Variants of an antibody Fv against a Mesorhizobium DUF982 protein

The target was a DUF982 domain-containing protein from Mesorhizobium: MNDKMFPRPIRLKFAPERERVVRSAWEGLECLGDWPAGQGRQYRAALRSCRDALDGWTPAEKAMRAMIDAAREARILQ

The starting Fv, numbered sequentially along each chain, was: VH: QVQLVQSGAEVKKPGSSVKVSCKASGYTFRRLEISWVRQAPGQGLEYLGYILIVAGFTNYNEKFKGRVTITADKSTSTAYMELSSLRSEDTAVYYCARSNIGTPELVGFAVWGQGTMVTVSS VL: DVVMTQSPLSLPVTLGQPASISCRSSQSLPQTLGGTYLNWFQQRPGQSPRRLIYKVSNRSSGVPDRFSGSGSGTDFTLKISRVEAEDVGVYYCMQYDHDPATFGQGTKLEIK

All structures and binding outcomes described here were predicted by computation, and none came from an experiment.

The first mutant, VH Phe57→Leu, was expected to strengthen the complex with the target. In CDR-H2, the phenylalanine had rested against Leu47 on a target helix, and the leucine kept that contact, while VL Tyr37 lost its packing against target Trp57. A smaller aliphatic side chain may have fitted more easily in this setting, but the contacts did not explain the gain. This mutant became the current lead.

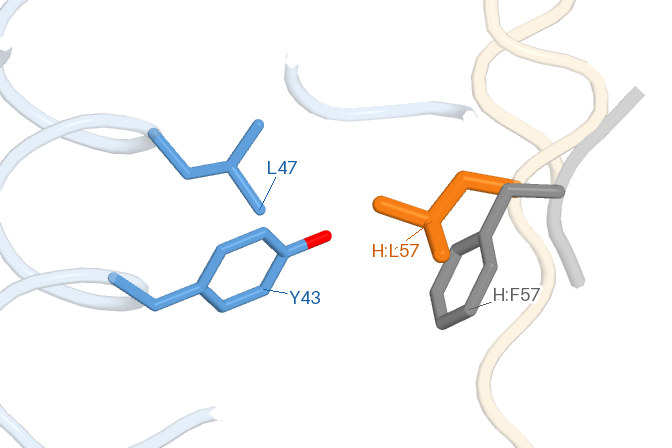
VH Phe57→Leu near target Tyr43 and Leu47, with the earlier binder superposed on the new pose, the old side chain in gray, the new one in orange and target residues in blue. Dashes in these pictures mark polar contacts in a single prediction; the description keeps to bonds found in a majority of the models.

The model indicated that VH Leu57→Asp left the interface about as strong as in the current lead. The aspartate still touched target Leu47 and added a salt bridge to target Arg44. In CDR-L1, VL Leu33 gained contact with target Pro59 and VL Gly34 made a main-chain hydrogen bond with target Trp57, while VL Tyr37 came off target Arg48. The new ion pair may only have repaid the cost of desolvating a carboxylate beside a hydrophobic residue. Leucine was kept.

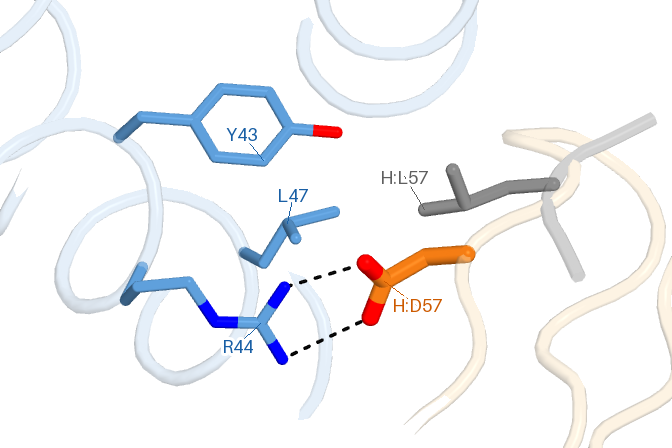
VH Leu57→Asp with target Tyr43, Arg44 and Leu47.

For VH Arg31→Lys + VL Tyr37→Val, the predicted outcome was a loss of affinity. In CDR-H1, the lysine lay against target Met1 and Trp26, as the arginine had. In CDR-L1, the tyrosine had packed against target Arg48 and hydrogen-bonded to target Asp52, whereas valine made no lasting contact. The backbone hydrogen bond from VH Ile101 to target Asp55 was among the other losses. Valine, short and unable to donate a side-chain hydrogen bond, seemed the likelier cause, although neither replacement was tested alone. Both were dropped.

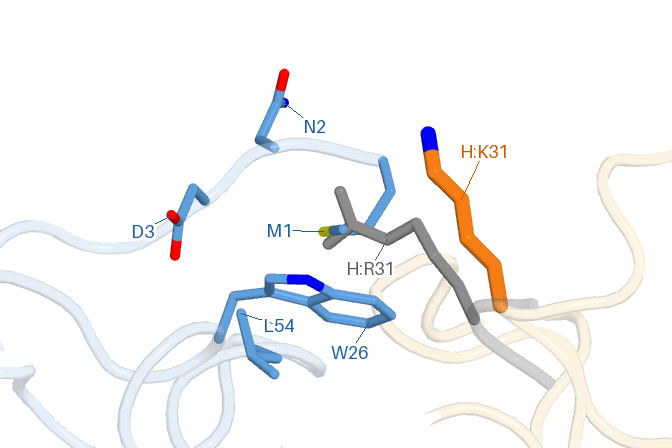
VH Arg31→Lys with target Met1, Asn2, Asp3, Trp26 and Leu54.

With the current lead as the baseline, VH Ile101→Tyr sharply lowered the predicted affinity. This CDR-H3 isoleucine had packed against target Trp26 and Arg51, with its backbone hydrogen-bonded to target Asp55. The mutant could not be placed reliably on the target, so there were no new contacts to inspect. A long aromatic side chain with a polar tip was probably too much for a space that accommodated isoleucine. The lead was unchanged.

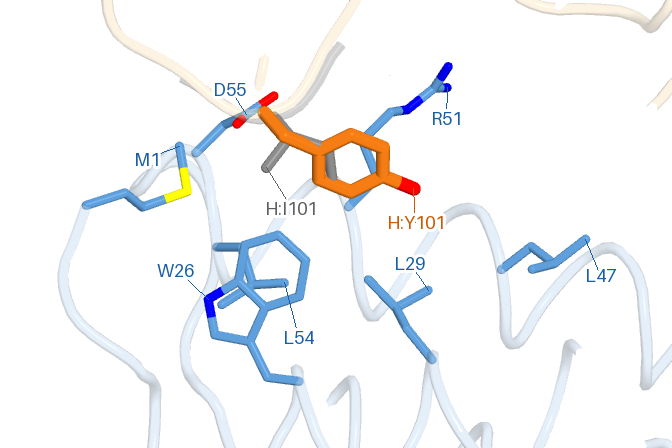
VH Ile101→Tyr among target residues including Trp26, Leu29, Arg51, Leu54 and Asp55.

When introduced into the current lead, VH Arg31→Lys + VH Ala55→Leu severely impaired modelled binding. VH Arg31 had contacted target Met1 and Trp26, and VH Ala55 in CDR-H2 had just grazed target Leu29 and Gly33. Again, no trustworthy arrangement of the complex emerged. An alanine facing a helix at a glycine may have had little room to grow. However, the lysine had now appeared in two weakened mutants and could not be cleared of blame. Neither replacement was retained.

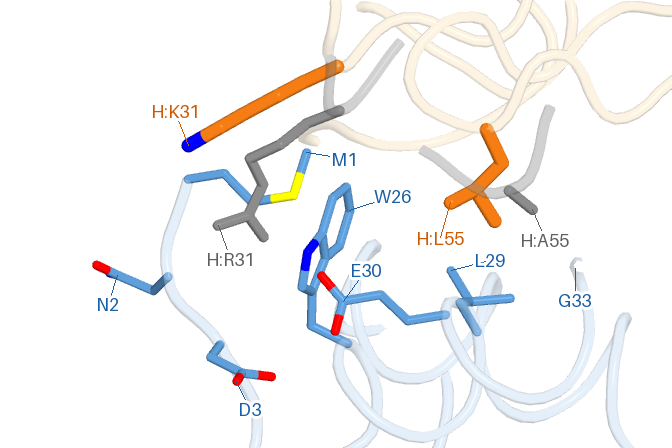
VH Arg31→Lys + VH Ala55→Leu with target residues including Met1, Trp26, Leu29, Glu30 and Gly33.

The computed effect of VH Ile101→Tyr + VL Asp97→Leu on binding, judged against the current lead, was a large reduction. Besides exchanging the isoleucine that sat against target Trp26 and Arg51, this mutant removed the CDR-L3 carboxylate that had paired with target Arg48. Its binding mode was too uncertain to interpret. Since the tyrosine alone had been enough to produce such a result, little could be learned about the value of the salt bridge. The pair was set aside.

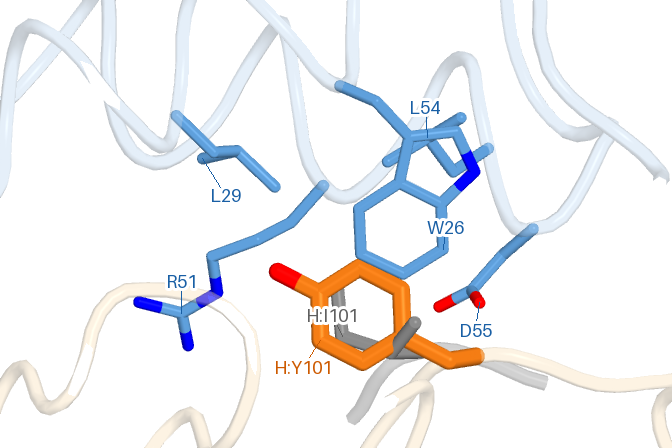
VH Ile101→Tyr with target Trp26, Leu29, Arg51, Leu54 and Asp55.

VL Tyr37→Arg was expected to make the complex stronger. Where the tyrosine had hydrogen-bonded to target Asp52, the arginine formed a salt bridge, and it also lay against target Trp57. A long cationic side chain suits a carboxylate next to an indole ring, and this apparently outweighed the nearby positive charge of target Arg48. The Fv shifted as well. VH Tyr50, VH Val107 and VL Thr32 gained packing against target Arg51, Asp55 and Trp57, respectively, while VH Arg31 left target Trp26, and VH Asn100 and VH Ile101 left target Arg51. Part of the gain may therefore have come from the new pose. This mutant, still carrying VH Leu57, became the current lead.

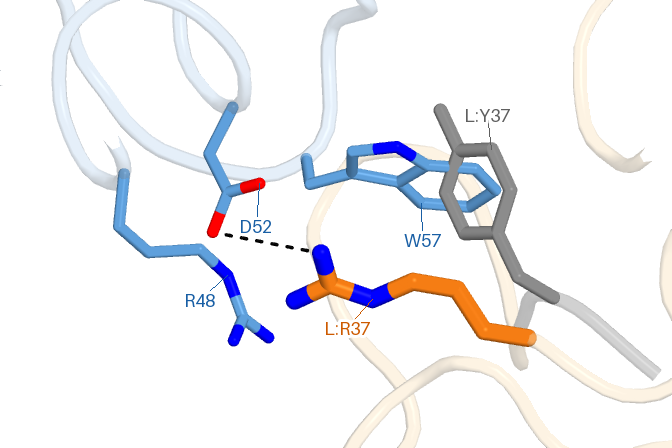
VL Tyr37→Arg with target Arg48, Asp52 and Trp57, the earlier binder superposed on the new pose.

According to the model, VH Gly102→Leu weakened the interface. The backbone of this CDR-H3 glycine had hydrogen-bonded to target Asp55, whereas the leucine lacked that bond and packed against target Met1, Trp26 and Leu54. VL Arg37 and VL Lys55 picked up salt bridges to target Asp55, but VL Leu33 and VL Tyr96 lost contact with target Thr58 and Trp57, respectively. Glycine probably allowed a close backbone approach that was worth more than the added hydrophobic surface, and it was kept.

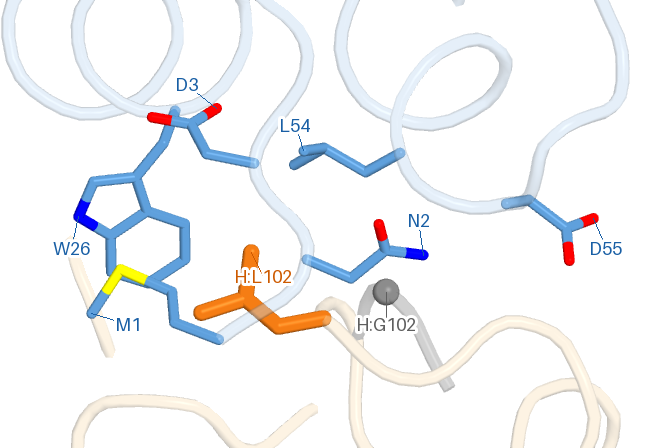
VH Gly102→Leu with target residues including Met1, Trp26, Leu54 and Asp55.

For VH Leu52→Tyr + VL Tyr96→Trp, the prediction was a large loss of affinity. The CDR-H2 leucine had rested on target Arg51, and the tyrosine contacted target Leu29 and Leu47 instead. In CDR-L3, the tryptophan kept the existing contact with target Trp57. Some earlier contacts returned, but VH Tyr50, VH Ile101 and VH Val107 lost their packing against target Arg51, Leu54 and Asp55, respectively. Added bulk may have pushed VH out of register with this helix, though the damage could not be assigned to either ring alone. Both replacements were discarded.

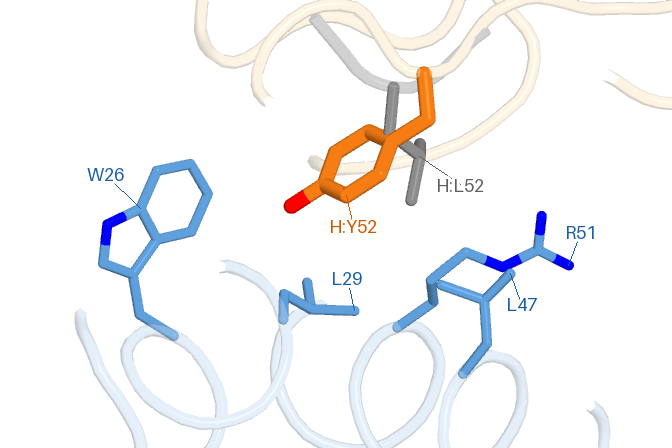
VH Leu52→Tyr with target Trp26, Leu29, Leu47 and Arg51.

Relative to the current lead, VL Arg37→Gly lowered the computed affinity. Glycine made no persistent contact, giving up both the salt bridge to target Asp52 and the packing against target Trp57. VL Thr32 also left that tryptophan, and VH Tyr50 disengaged from target Arg51. Any relief of repulsion from target Arg48 was apparently too small to compensate. The result agreed with the earlier suspicion that valine had been too short here, and the arginine stayed.

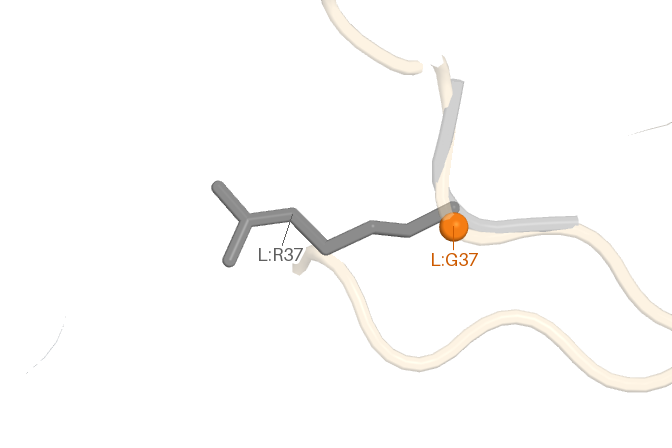
VL Arg37→Gly, with the earlier binder superposed on the new pose and no target residue near enough to be drawn.

When introduced together, VH Leu52→Ile + VH Leu57→Phe greatly improved predicted binding. The isoleucine kept the contact with target Arg51 and added target Leu47. At VH position 57, leucine had touched target Gly33 and Leu47, whereas the phenylalanine spread across target Tyr43, Arg44 and Leu47. VH Arg31 regained target Trp26 as VH Ile101 lost it, and VH Tyr50 let go of target Arg51. Phenylalanine had been inferior to leucine in the starting design, where it reached only target Leu47, so its value probably depended on its surroundings. The neighboring β-branched isoleucine or the pose adopted with VL Arg37 may have let the ring lie better along the helix, but the isoleucine could also have supplied the gain itself. Both replacements were carried forward in the current lead.

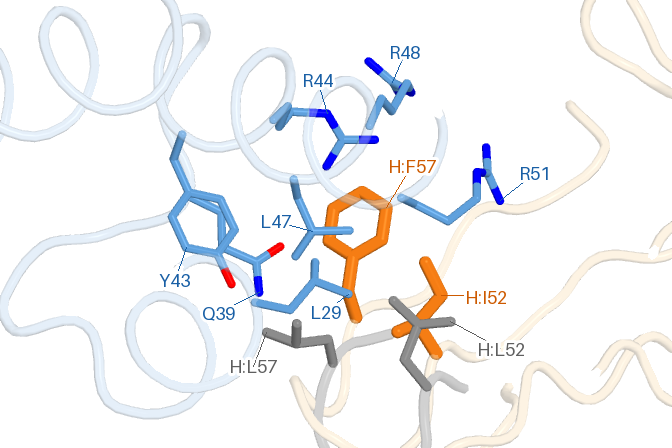
VH Leu52→Ile + VH Leu57→Phe with target residues including Tyr43, Arg44, Leu47 and Arg51.

Judged against this new lead, the effect of VH Ile101→Pro + VH Gly102→Leu was a steep reduction in modelled binding. Proline preserved the contact with target Leu54. The leucine packed against target Asp3 and Trp26, but the glycine's backbone hydrogen bonds to target Asn2 and Asp55 disappeared. Despite some new contacts elsewhere, VH Phe57 lost target Arg44, VH Val107 lost target Asp55 and VL Leu33 lost target Thr58. The leucine had already been unfavorable alone in the previous lead, and proline, with its restricted backbone and missing amide hydrogen, may have compounded the problem. Neither was adopted.

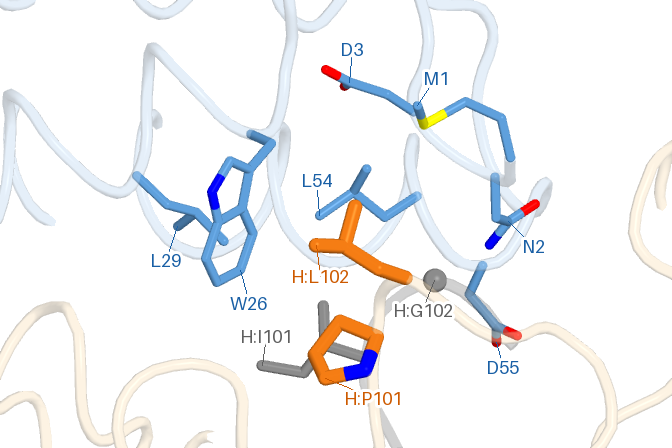
VH Ile101→Pro + VH Gly102→Leu with target residues including Asn2, Asp3, Trp26, Leu54 and Asp55.

VL Thr32→Ser + VL Tyr96→His was expected to leave the strength of the complex essentially unchanged. The threonine in CDR-L1 and the tyrosine in CDR-L3 had both packed against target Trp57, which their smaller successors only brushed. That tryptophan also had VL Arg37 and VL Lys55 as partners, which may explain why looser packing was tolerated. The current lead stood.

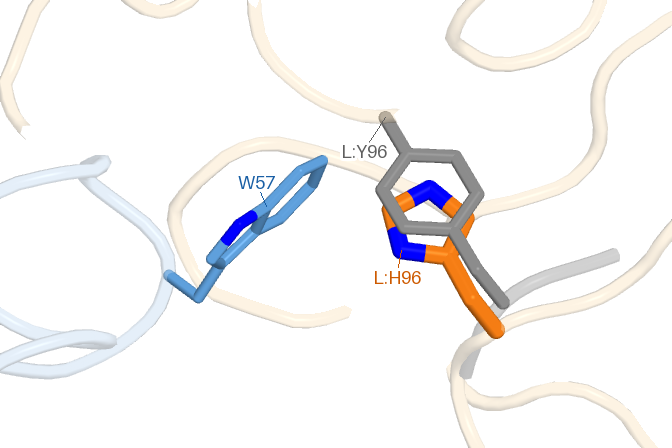
VL Tyr96→His beside target Trp57.

The model suggested that VL Leu33→Gly made little difference to the strength of the interface. This CDR-L1 leucine had lain over Thr58 and Pro59 in a target loop, while glycine made only glancing contact with target Gly56. That a whole side chain could go at no clear cost implied that this packing contributed little. With no gain either, leucine was retained.

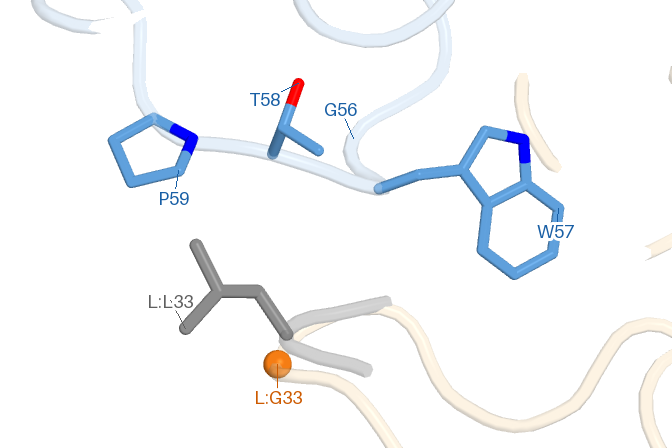
VL Leu33→Gly with target Gly56, Trp57, Thr58 and Pro59.

For VH Thr103→Ile, the predicted outcome was no appreciable change in affinity. The threonine had scarcely reached target Met1 and Asp55, and the isoleucine merely skimmed the methionine. Unlike the two CDR-H3 residues before it, this one seemed too peripheral for its chemistry to matter much. The replacement was not taken forward.

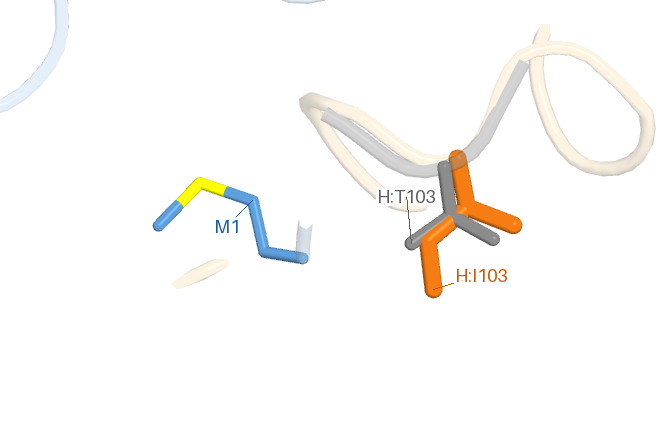
VH Thr103→Ile beside target Met1.

With the current lead as the reference, VL Leu33→Met kept the computed affinity near baseline. Methionine maintained the contacts with target Thr58 and Pro59 and extended to target Trp57. Together with the glycine mutant, this suggested that neither more nor less packing from this position counted for much. The lead again kept its leucine.

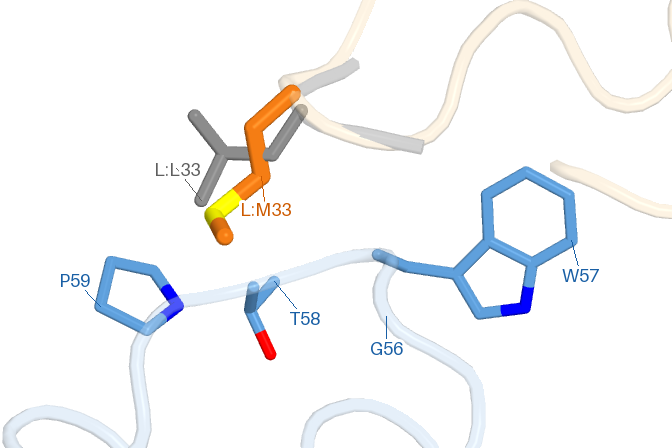
VL Leu33→Met with target Gly56, Trp57, Thr58 and Pro59.

The predicted effect of VH Pro104→Lys on binding, compared with the current lead, was about neutral. This CDR-H3 proline had been in marginal contact with target Asp55. Lysine could in principle have paired with that carboxylate, but it found no stable partner on the target and presumably faced solvent. Proline was kept.

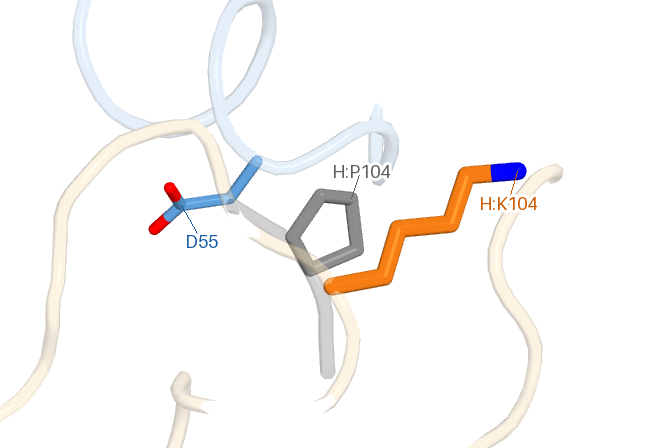
VH Pro104→Lys beside target Asp55.

The best design of the series was thus the lead obtained with VH Leu52→Ile + VH Leu57→Phe: VH: QVQLVQSGAEVKKPGSSVKVSCKASGYTFRRLEISWVRQAPGQGLEYLGYIIIVAGFTNYNEKFKGRVTITADKSTSTAYMELSSLRSEDTAVYYCARSNIGTPELVGFAVWGQGTMVTVSS VL: DVVMTQSPLSLPVTLGQPASISCRSSQSLPQTLGGTRLNWFQQRPGQSPRRLIYKVSNRSSGVPDRFSGSGSGTDFTLKISRVEAEDVGVYYCMQYDHDPATFGQGTKLEIK

Because VH position 57 had returned to phenylalanine, this design differed from the start only by VH Leu52→Ile + VL Tyr37→Arg. Its predicted binding was far better than that of the starting Fv, and its interface was modelled with confidence.

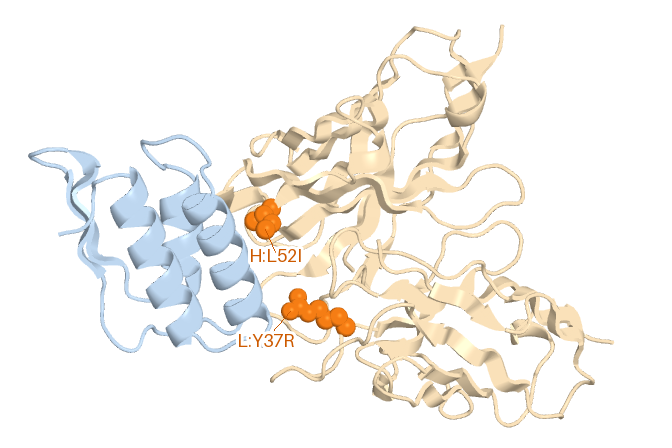
The whole final complex, with the target in pale blue, the Fv in pale orange and the side chains that differ from the start as orange spheres.

Taken together, the predictions favored a binder that laid closely fitting hydrophobic side chains along the target's helices and met their charges with opposite ones. In CDR-H2, the preferred combination was VH Ile52 against target Leu47 and Arg51, with VH Phe57 across target Tyr43, Arg44 and Leu47. In CDR-H3, it was the aliphatic VH Ile101 against target Leu54, followed by VH Gly102, whose backbone bonded to target Asn2 and Asp55. At VL position 37, a long, positive arginine reaching target Asp52 and Trp57 did best. The final interface also included salt bridges from VH Arg30 to target Glu30 and from VH Glu33 to target Arg51, and packing of VH Val54 against target Trp26, Leu29 and Glu30, although these binder positions were never varied.

The predictions disfavored tyrosine at VH 101, leucine at VH 102 and loss of the side chain at VL 37. They also argued against added bulk at VH 52, VH 55 and VL 96, though only on the evidence of paired replacements. VL 33, VH 103 and VH 104 tolerated what was tried, as did VL 32 and VL 96 when made smaller together, but none of these changes offered a predicted gain.